Interviewer: The target is the toxin CcdB from Alphaproteobacteria.

Target sequence: MAVFSVHRIRQTAQRVVVLQYPGLDTGPALMVAPLYPAEAKLELEVVTPRVEIGGEAFLVATHLMAAVHRGDLGAAETSLAAYEYPIAKAINRLFFGI

Starting binder: NFDFEKAFKRAQKLAKKIKEEEDEEIKEILWSQLRALAAFFVFLKNKEKPEESVKKSEAMASGKIKDVDKILEKIKEIAGIN

This is the structural model for those sequences.
């Protein structure tokens, strides 16, 4: 599985990113965050970093992260590895307030 | 290593902010952050049992628990803090 891979939830088609963090690699279970089209009302400082997918802007809603089974995910559509720093910053803000 | 004690201090600060906040939109944002933190705690503590990890983590993220003190109590038990 690619780092910060983007998938759709098979039953809902909701686009999500698989989160990476020390201690998160548990194999058949994953933590994911939903991706929403960027809207000012959804944006939180640091916690919802902005990424581009196919020329469109999305927010990574880390404050809405949830666990899923690997089998709940469709095929990987892309990777957000280029956004590793802002995603890691969001997770650290969420968990530690830093 | 994940620092559960430091993360619990963050959970306590979020819970205090939730109790003090009067703006419902801001309060829900704070709640979402607390729920995500709790879901992450449960996920990490049950990582050796993937199906249990997902089930328990979903329960914490669901929004069914409306009492911040109850969420803090569950996080404290999981973190092993007294």
């Amino acid at each position: 599985m690619a780092v910060f891979s983007v998938h759709r939830i098979r039953q809902t088609a909701q686009r999500v990113v698989v989160l990476q963090y020390p201690g998160l690699d548990t194999g058949p279970a994953l933590m994911v965050a939903p991706l929403y089209p960027a809207e000012a009302k959804l944006e939180l400082e640091v916690v919802t970093p902005r990424v581009e997918i196919g020329g469109e802007a999305f927010l990574v809603a880390t404050h809405l992260m949830a666990a899923v089974h690997r089998g709940d995910l469709g095929a990987a559509e892309t990777s957000l590895a280029a956004y590793e720093y802002p995603i890691a910053k969001a997770i650290n803000r969420l968990f530690f307030g830093i | 290593n994940f620092d559960f004690e430091k993360a619990f201090k963050r959970a306590q600060k979020l819970a205090k902010k939730i109790k003090e906040e009067e703006d419902e939109e801001i309060k829900e944002i704070l709640w979402s952050q607390l729920r995500a933190l709790a879901a992450f705690f449960v996920f990490l503590k049950n990582k050796e049992k993937p199906e249990e990890s997902v089930k328990k983590s979903e329960a914490m993220a669901s929004g069914k628990i409306k009492d911040v003190d109850k969420i803090l109590e569950k996080i404290k038990e999981i973190a092993g803090i007294n």

Designer: All structures and outcomes here are computed predictions, untested by experiment.

Interviewer: What does the substitution K6R do?

Designer: Lys6, in the binder's first helix, rests against target Phe96. Arginine there is expected to help, so this variant becomes the template for further changes. Arg6 keeps the same partner, while binder Ser32 loosens against target His63. The broad guanidinium group may suit the aromatic ring, though the contacts don't explain the gain.

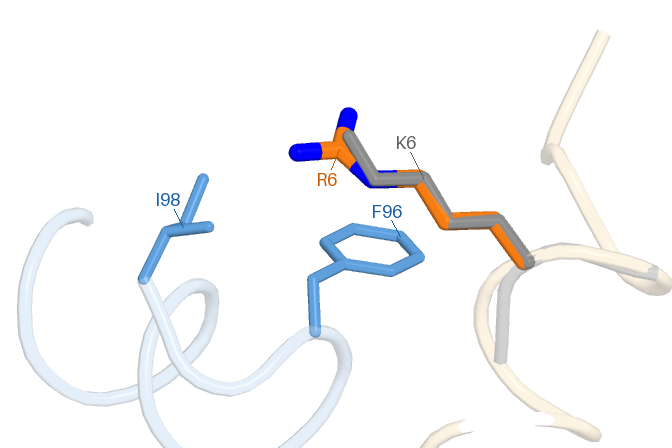
K6R beside target Phe96 and Ile98, with the old side chain gray, the new one orange and target residues blue. In every panel, a dashed line is a polar contact in that particular model; only those that persist from model to model count as bonds in the text.

Interviewer: What about L37N with F40Y?

Designer: In the binder's second helix, Leu37 and Phe40 both touch target Phe95, and Phe40 also meets target Leu24 and Met65. This variant is predicted to bind much more weakly and has no reliable placement. Polar asparagine may suit that hydrophobic patch poorly, but the two effects can't be separated.

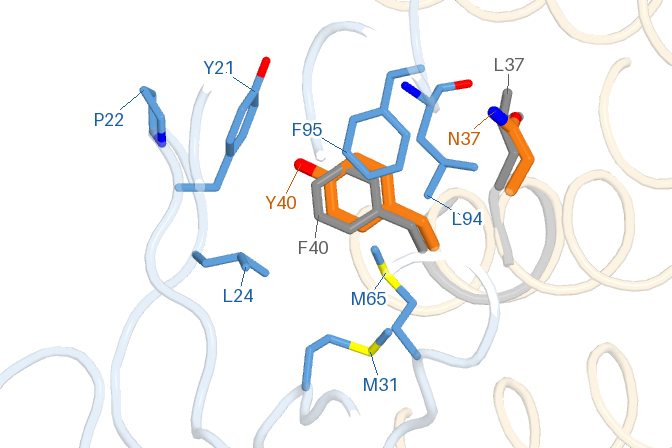
L37N and F40Y overlaid on the template's pose, near target Leu24, Met65 and Phe95.

Interviewer: And I29M with E51K?

Designer: Binder Ile29, in helix two, contacts target Leu44, and binder Glu51, in helix three, contacts target His69. The pair is expected to hurt. Met29 keeps its partner and binder Phe40 gains target Met31, but Lys51 only grazes the histidine. Reversing the charge there may contribute.

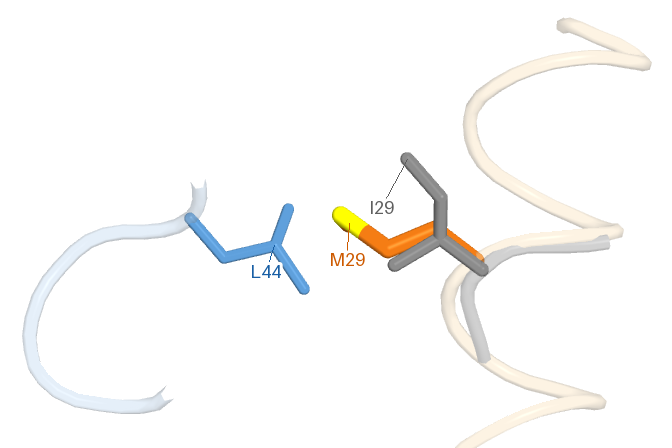
I29M beside target Leu44.

Interviewer: How do S32D and V54G fare?

Designer: Binder Ser32 brushes target His63 and Leu64, while Val54, in the third helix, lies against target Ala29, Ala67, Val68 and His69. This is expected to be a far weaker binder, with no dependable pose. Glycine removes a side chain covering the target's strands and may destabilize the helix; the added charge could also matter.

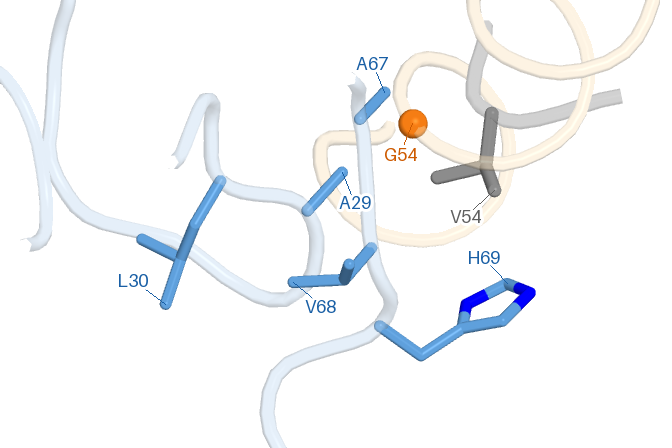
V54G overlaid on the template's pose, with target Ala29, Ala67, Val68 and His69.

Interviewer: Suppose S32A comes with F43L?

Designer: Beyond that lightly engaged serine, this changes binder Phe43, which reaches from helix two to target Leu24, Ala29, Leu30, Met31 and Ala67. Together they are expected to hurt badly. The binder's position becomes uncertain, perhaps because leucine can't fill the space the ring occupies.

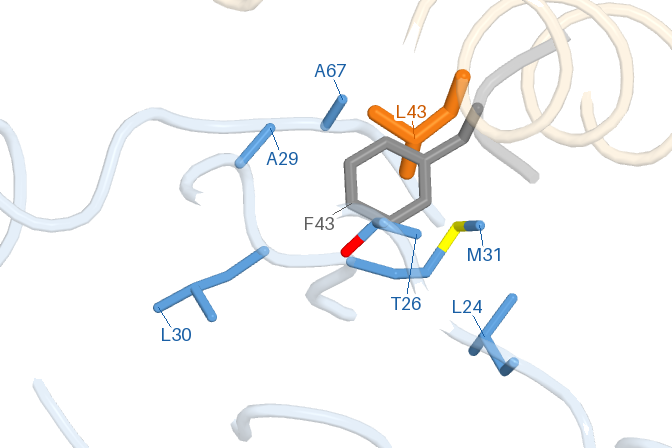
F43L among target Leu24, Ala29, Leu30, Met31 and Ala67.

Interviewer: What about Q33G with F43I?

Designer: Binder Gln33, in helix two, leans on target Leu94, and binder Phe43 covers the patch around target Met31. The variant is predicted to bind far more weakly. No trustworthy pose emerges. Losing the ring, or placing glycine within a helix, could each be responsible.

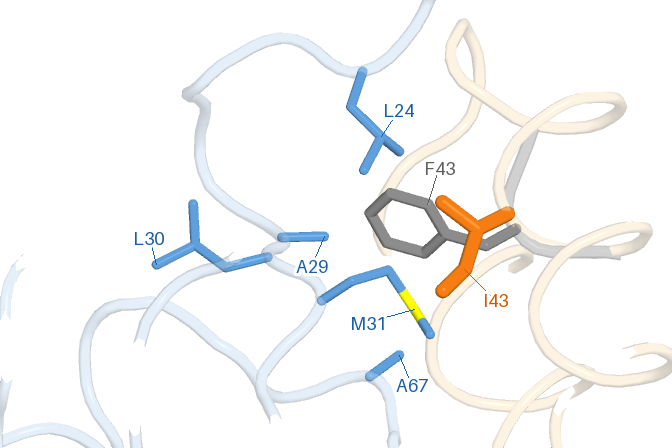
F43I overlaid on the template's pose, near target Leu24, Ala29, Met31 and Ala67.

Interviewer: And A7R with L37V?

Designer: Binder Ala7, in helix one, touches target Phe96, and binder Leu37 touches target Phe95. A much weaker binder is expected, without a clear docking position. Arginine may crowd a space sized for alanine, while valine has less reach than leucine and favors helices less.

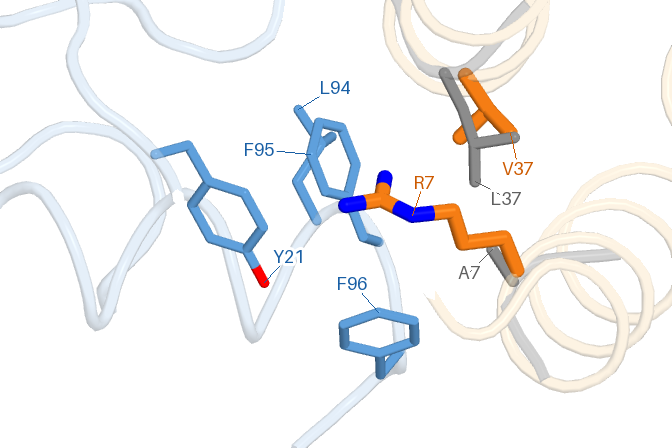
A7R and L37V overlaid on the template's pose, by target Phe95 and Phe96.

Interviewer: What does Q33M do alone?

Designer: It replaces the glutamine lying against target Leu94, and is expected to hurt greatly. The binder can't be placed reliably. Methionine would seem a reasonable neighbor for leucine, so the contacts offer no explanation; perhaps the polar amide matters.

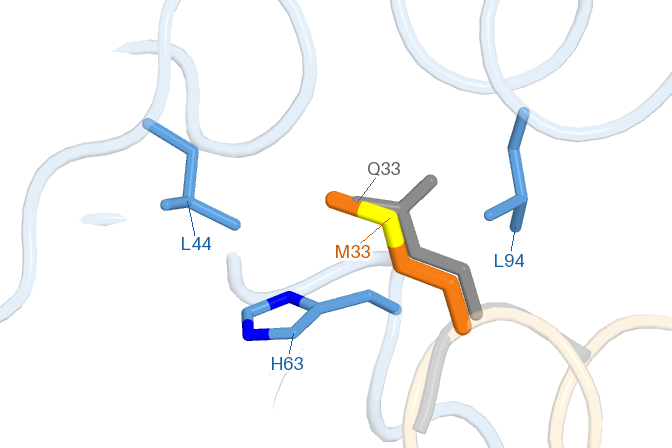
Q33M overlaid on the template's pose, near target Leu44, His63 and Leu94.

Interviewer: How about S53A with E58Q?

Designer: Neither Ser53 nor Glu58, in the binder's third helix, touches the target consistently. The variant is predicted to bind more tightly, and both substitutions join K6R in the template. Gln58 hydrogen-bonds to the backbone of target Ala67, which Ala53 touches lightly, and binder Lys47 gains a hydrogen bond to the backbone of target Gly23. These bonds may anchor the binder while alanine steadies the helix, but neither substitution is isolated.

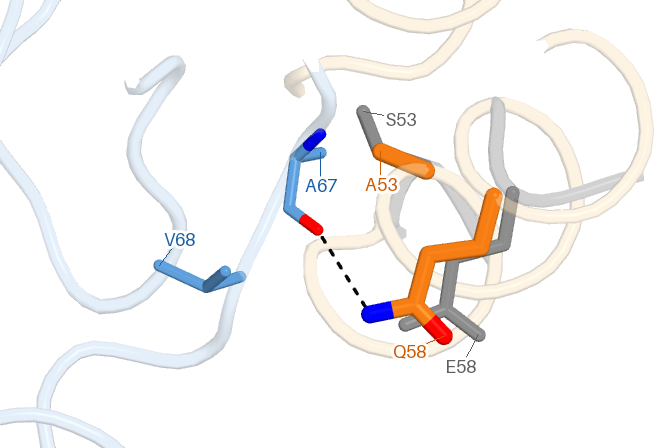
S53A and E58Q beside target Ala67 and Val68.

Interviewer: What happens with I29F and F40Y?

Designer: Binder Ile29 meets target Leu44, and binder Phe40 now touches target Tyr21, Leu24, Met65 and Phe95. This is expected to be a much weaker binder. The pose shifts, neither new residue keeps a steady contact, and binder Lys47 loses its hydrogen bond. The bulkier ring at 29 may dislodge the helix, alone or together with the tyrosine.

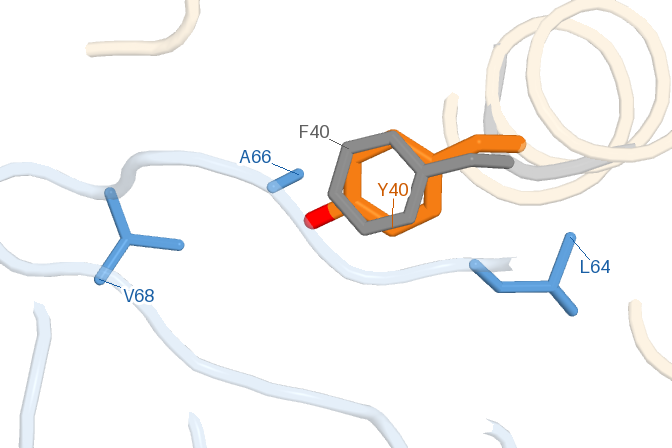
F40Y with the template overlaid on the variant's pose, showing target Leu64, Ala66 and Val68.

Interviewer: And R10H?

Designer: Arg10, in the binder's first helix, lies across target Phe95, Phe96 and Gly97. Binding is predicted to stay about the same, and the template keeps arginine. His10 retains those contacts and adds a hydrogen bond to the backbone of target Leu94, so an extra bond need not bring a net gain.

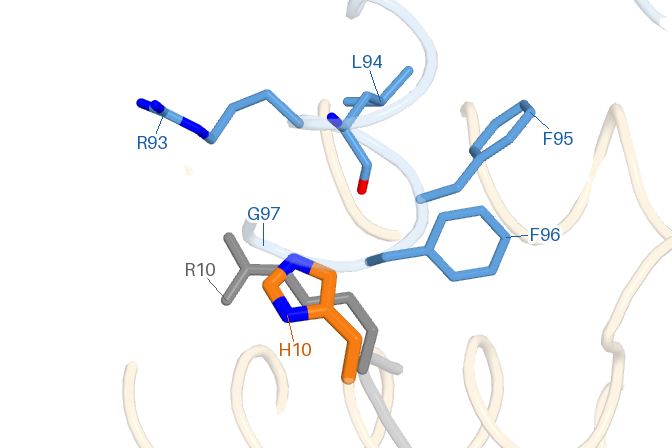
R10H beside target Leu94, Phe95, Phe96 and Gly97.

Interviewer: What about R6H with A39W?

Designer: Binder Arg6 rests on target Phe96, and Ala39, in helix two, just reaches target Met65. The combination is expected to hurt severely and leaves the pose unresolved. Tryptophan may be too large there, although losing the arginine could also count.

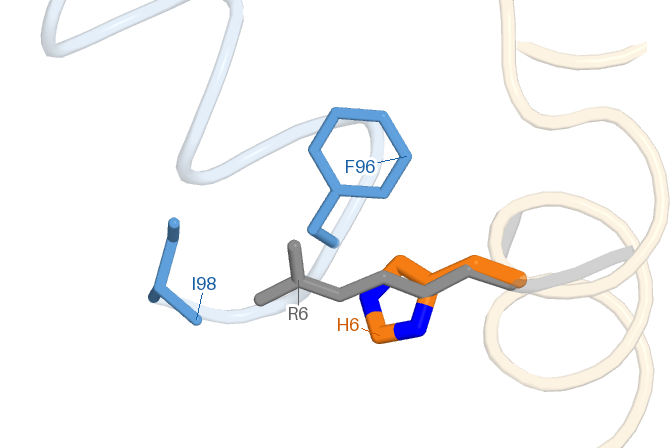
R6H overlaid on the template's pose, near target Phe96 and Ile98.

Interviewer: How does Q58F fare?

Designer: Binder Gln58 hydrogen-bonds to the backbone of target Ala67. With phenylalanine, the design is predicted to bind far more weakly. The ring finds no lasting contact, and binder Val54 loses target Val68. This site probably needs a side chain that can hydrogen-bond to the strand.

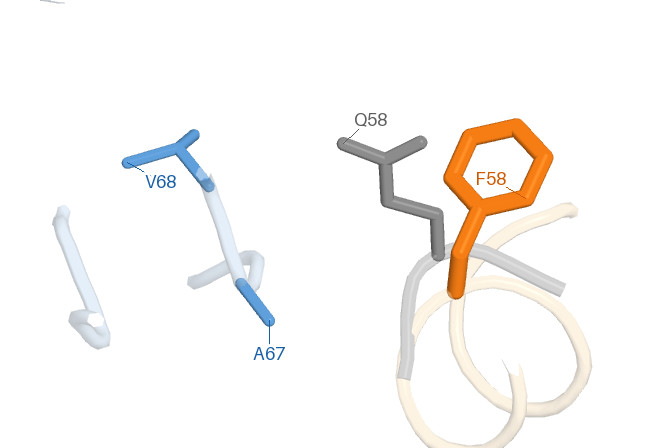
Q58F beside target Ala67 and Val68.

Interviewer: And A36L?

Designer: Ala36, in the binder's second helix, sits against target His63. Leucine is expected to hurt a great deal. It keeps that contact and adds target Met65, but binder Ile29, Gln33 and Phe40 lose target Leu44, Leu94 and Met65, respectively. The larger side chain probably props the helix away from the surface.

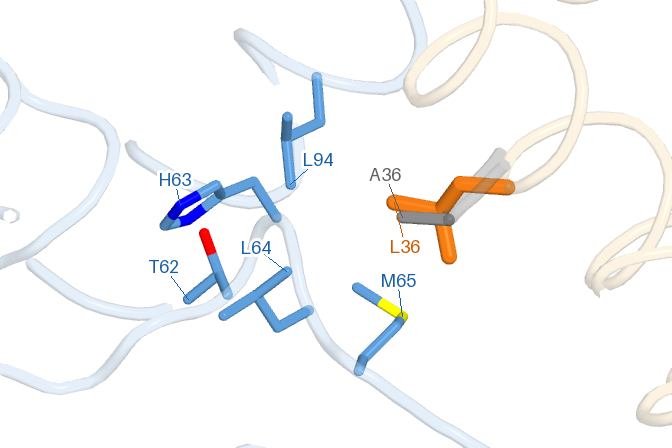
A36L among target His63, Met65 and Leu94.

Interviewer: What do Q33N and A39G do?

Designer: Binder Gln33 contacts target Leu94, and binder Ala39 skims target Met65. The variant is expected to bind about as well as the template, which stays unchanged. Asn33 keeps its partner, Gly39 has no steady contact, and binder Ser32 settles against target His63. A shorter amide seems acceptable at 33, at least in this pairing.

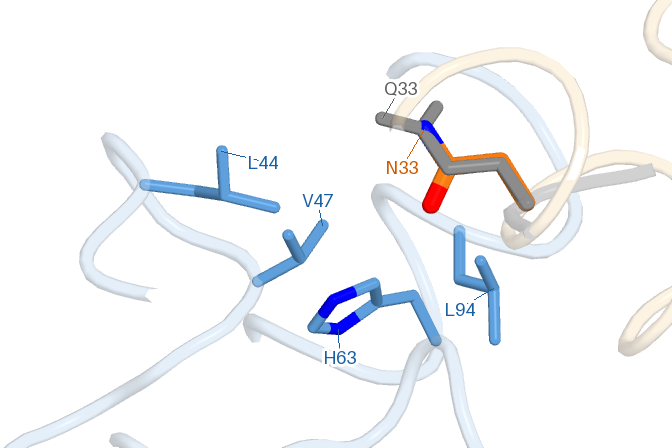
Q33N near target Leu44, His63 and Leu94.

Interviewer: What about L37I with F40Y?

Designer: Binder Leu37 touches target Phe95, and binder Phe40 touches target Tyr21, Leu24, Met65 and Phe95. This is expected to be a stronger binder, so both substitutions enter the template. Ile37 keeps its partner, while Tyr40 lies against target Met31, Met65 and Phe95. Binder Ser32 and Ala36 gain target His63 and Leu94, respectively, though binder Lys47 loses its hydrogen bond.

Since F40Y fares so poorly alongside L37N or I29F, its companions appear to matter. Isoleucine stays hydrophobic with a different shape, which may let the helix seat better with tyrosine.

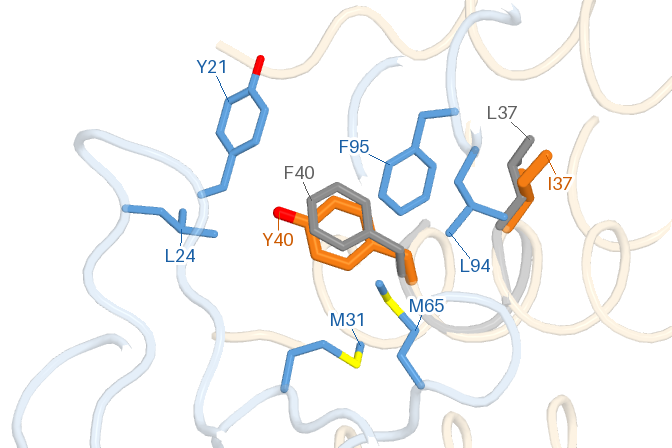
L37I and F40Y among target Met31, Met65, Leu94 and Phe95.

Interviewer: And Y40D with F43I?

Designer: Binder Tyr40 covers target Met31, Met65 and Phe95, and binder Phe43 now covers target Thr26, Ala29, Leu30, Met31 and Ala67. The variant is predicted to bind much more weakly, with no credible pose. Removing both rings while putting a charge against hydrophobic residues probably undoes the central packing.

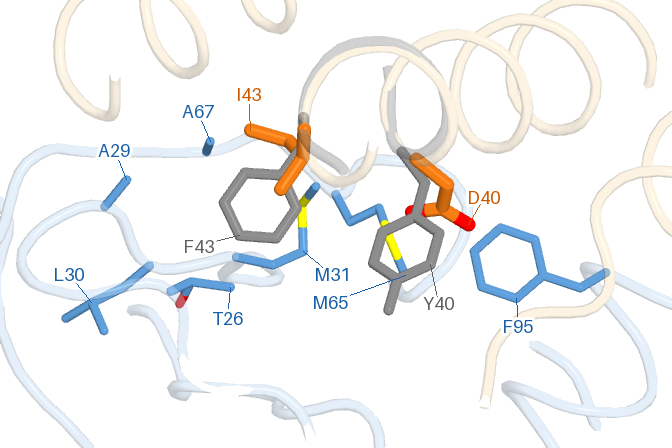
Y40D and F43I overlaid on the template's pose, near target Met31, Met65, Ala67 and Phe95.

Interviewer: Which design is best overall?

Designer: The template carrying K6R, L37I, F40Y, S53A and E58Q. It is predicted to bind far more tightly than the starting design, with a confidently modelled interface.

Final sequence: NFDFERAFKRAQKLAKKIKEEEDEEIKEILWSQLRAIAAYFVFLKNKEKPEEAVKKSQAMASGKIKDVDKILEKIKEIAGIN

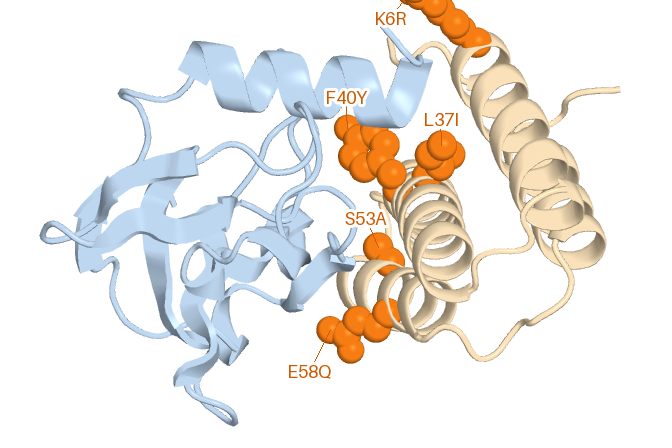
The final complex, with the target pale blue, the binder pale orange and side chains that differ from the start as orange spheres.

Interviewer: What does this target want from a binder?

Designer: The predictions favor a hydrophobic center on the binder's second helix. That means Ile37 paired with Tyr40 over the patch formed by target Phe95, Met31 and Met65, and Phe43 against the target's strands. Every variant lacking that last ring fares much worse, though each also carries another substitution. Nearby, they favor a small Ala36, an amide at binder position 33, and Ile29 against target Leu44.

On one flank, binder Phe2, Arg6, Ala7 and Arg10 gather around target Phe96, with histidine acceptable at 10. On the other, binder Val54 covers the strands, while binder Ser57 and Gln58 hydrogen-bond to the backbone of target Ala67.

In the binder, the predictions argue directly against leucine at 36, methionine at 33 and phenylalanine at 58. Paired substitutions suggest, less certainly, avoiding extra bulk at 7, 29 and 39, asparagine or valine at 37, a negative charge at 40 and glycine at 54.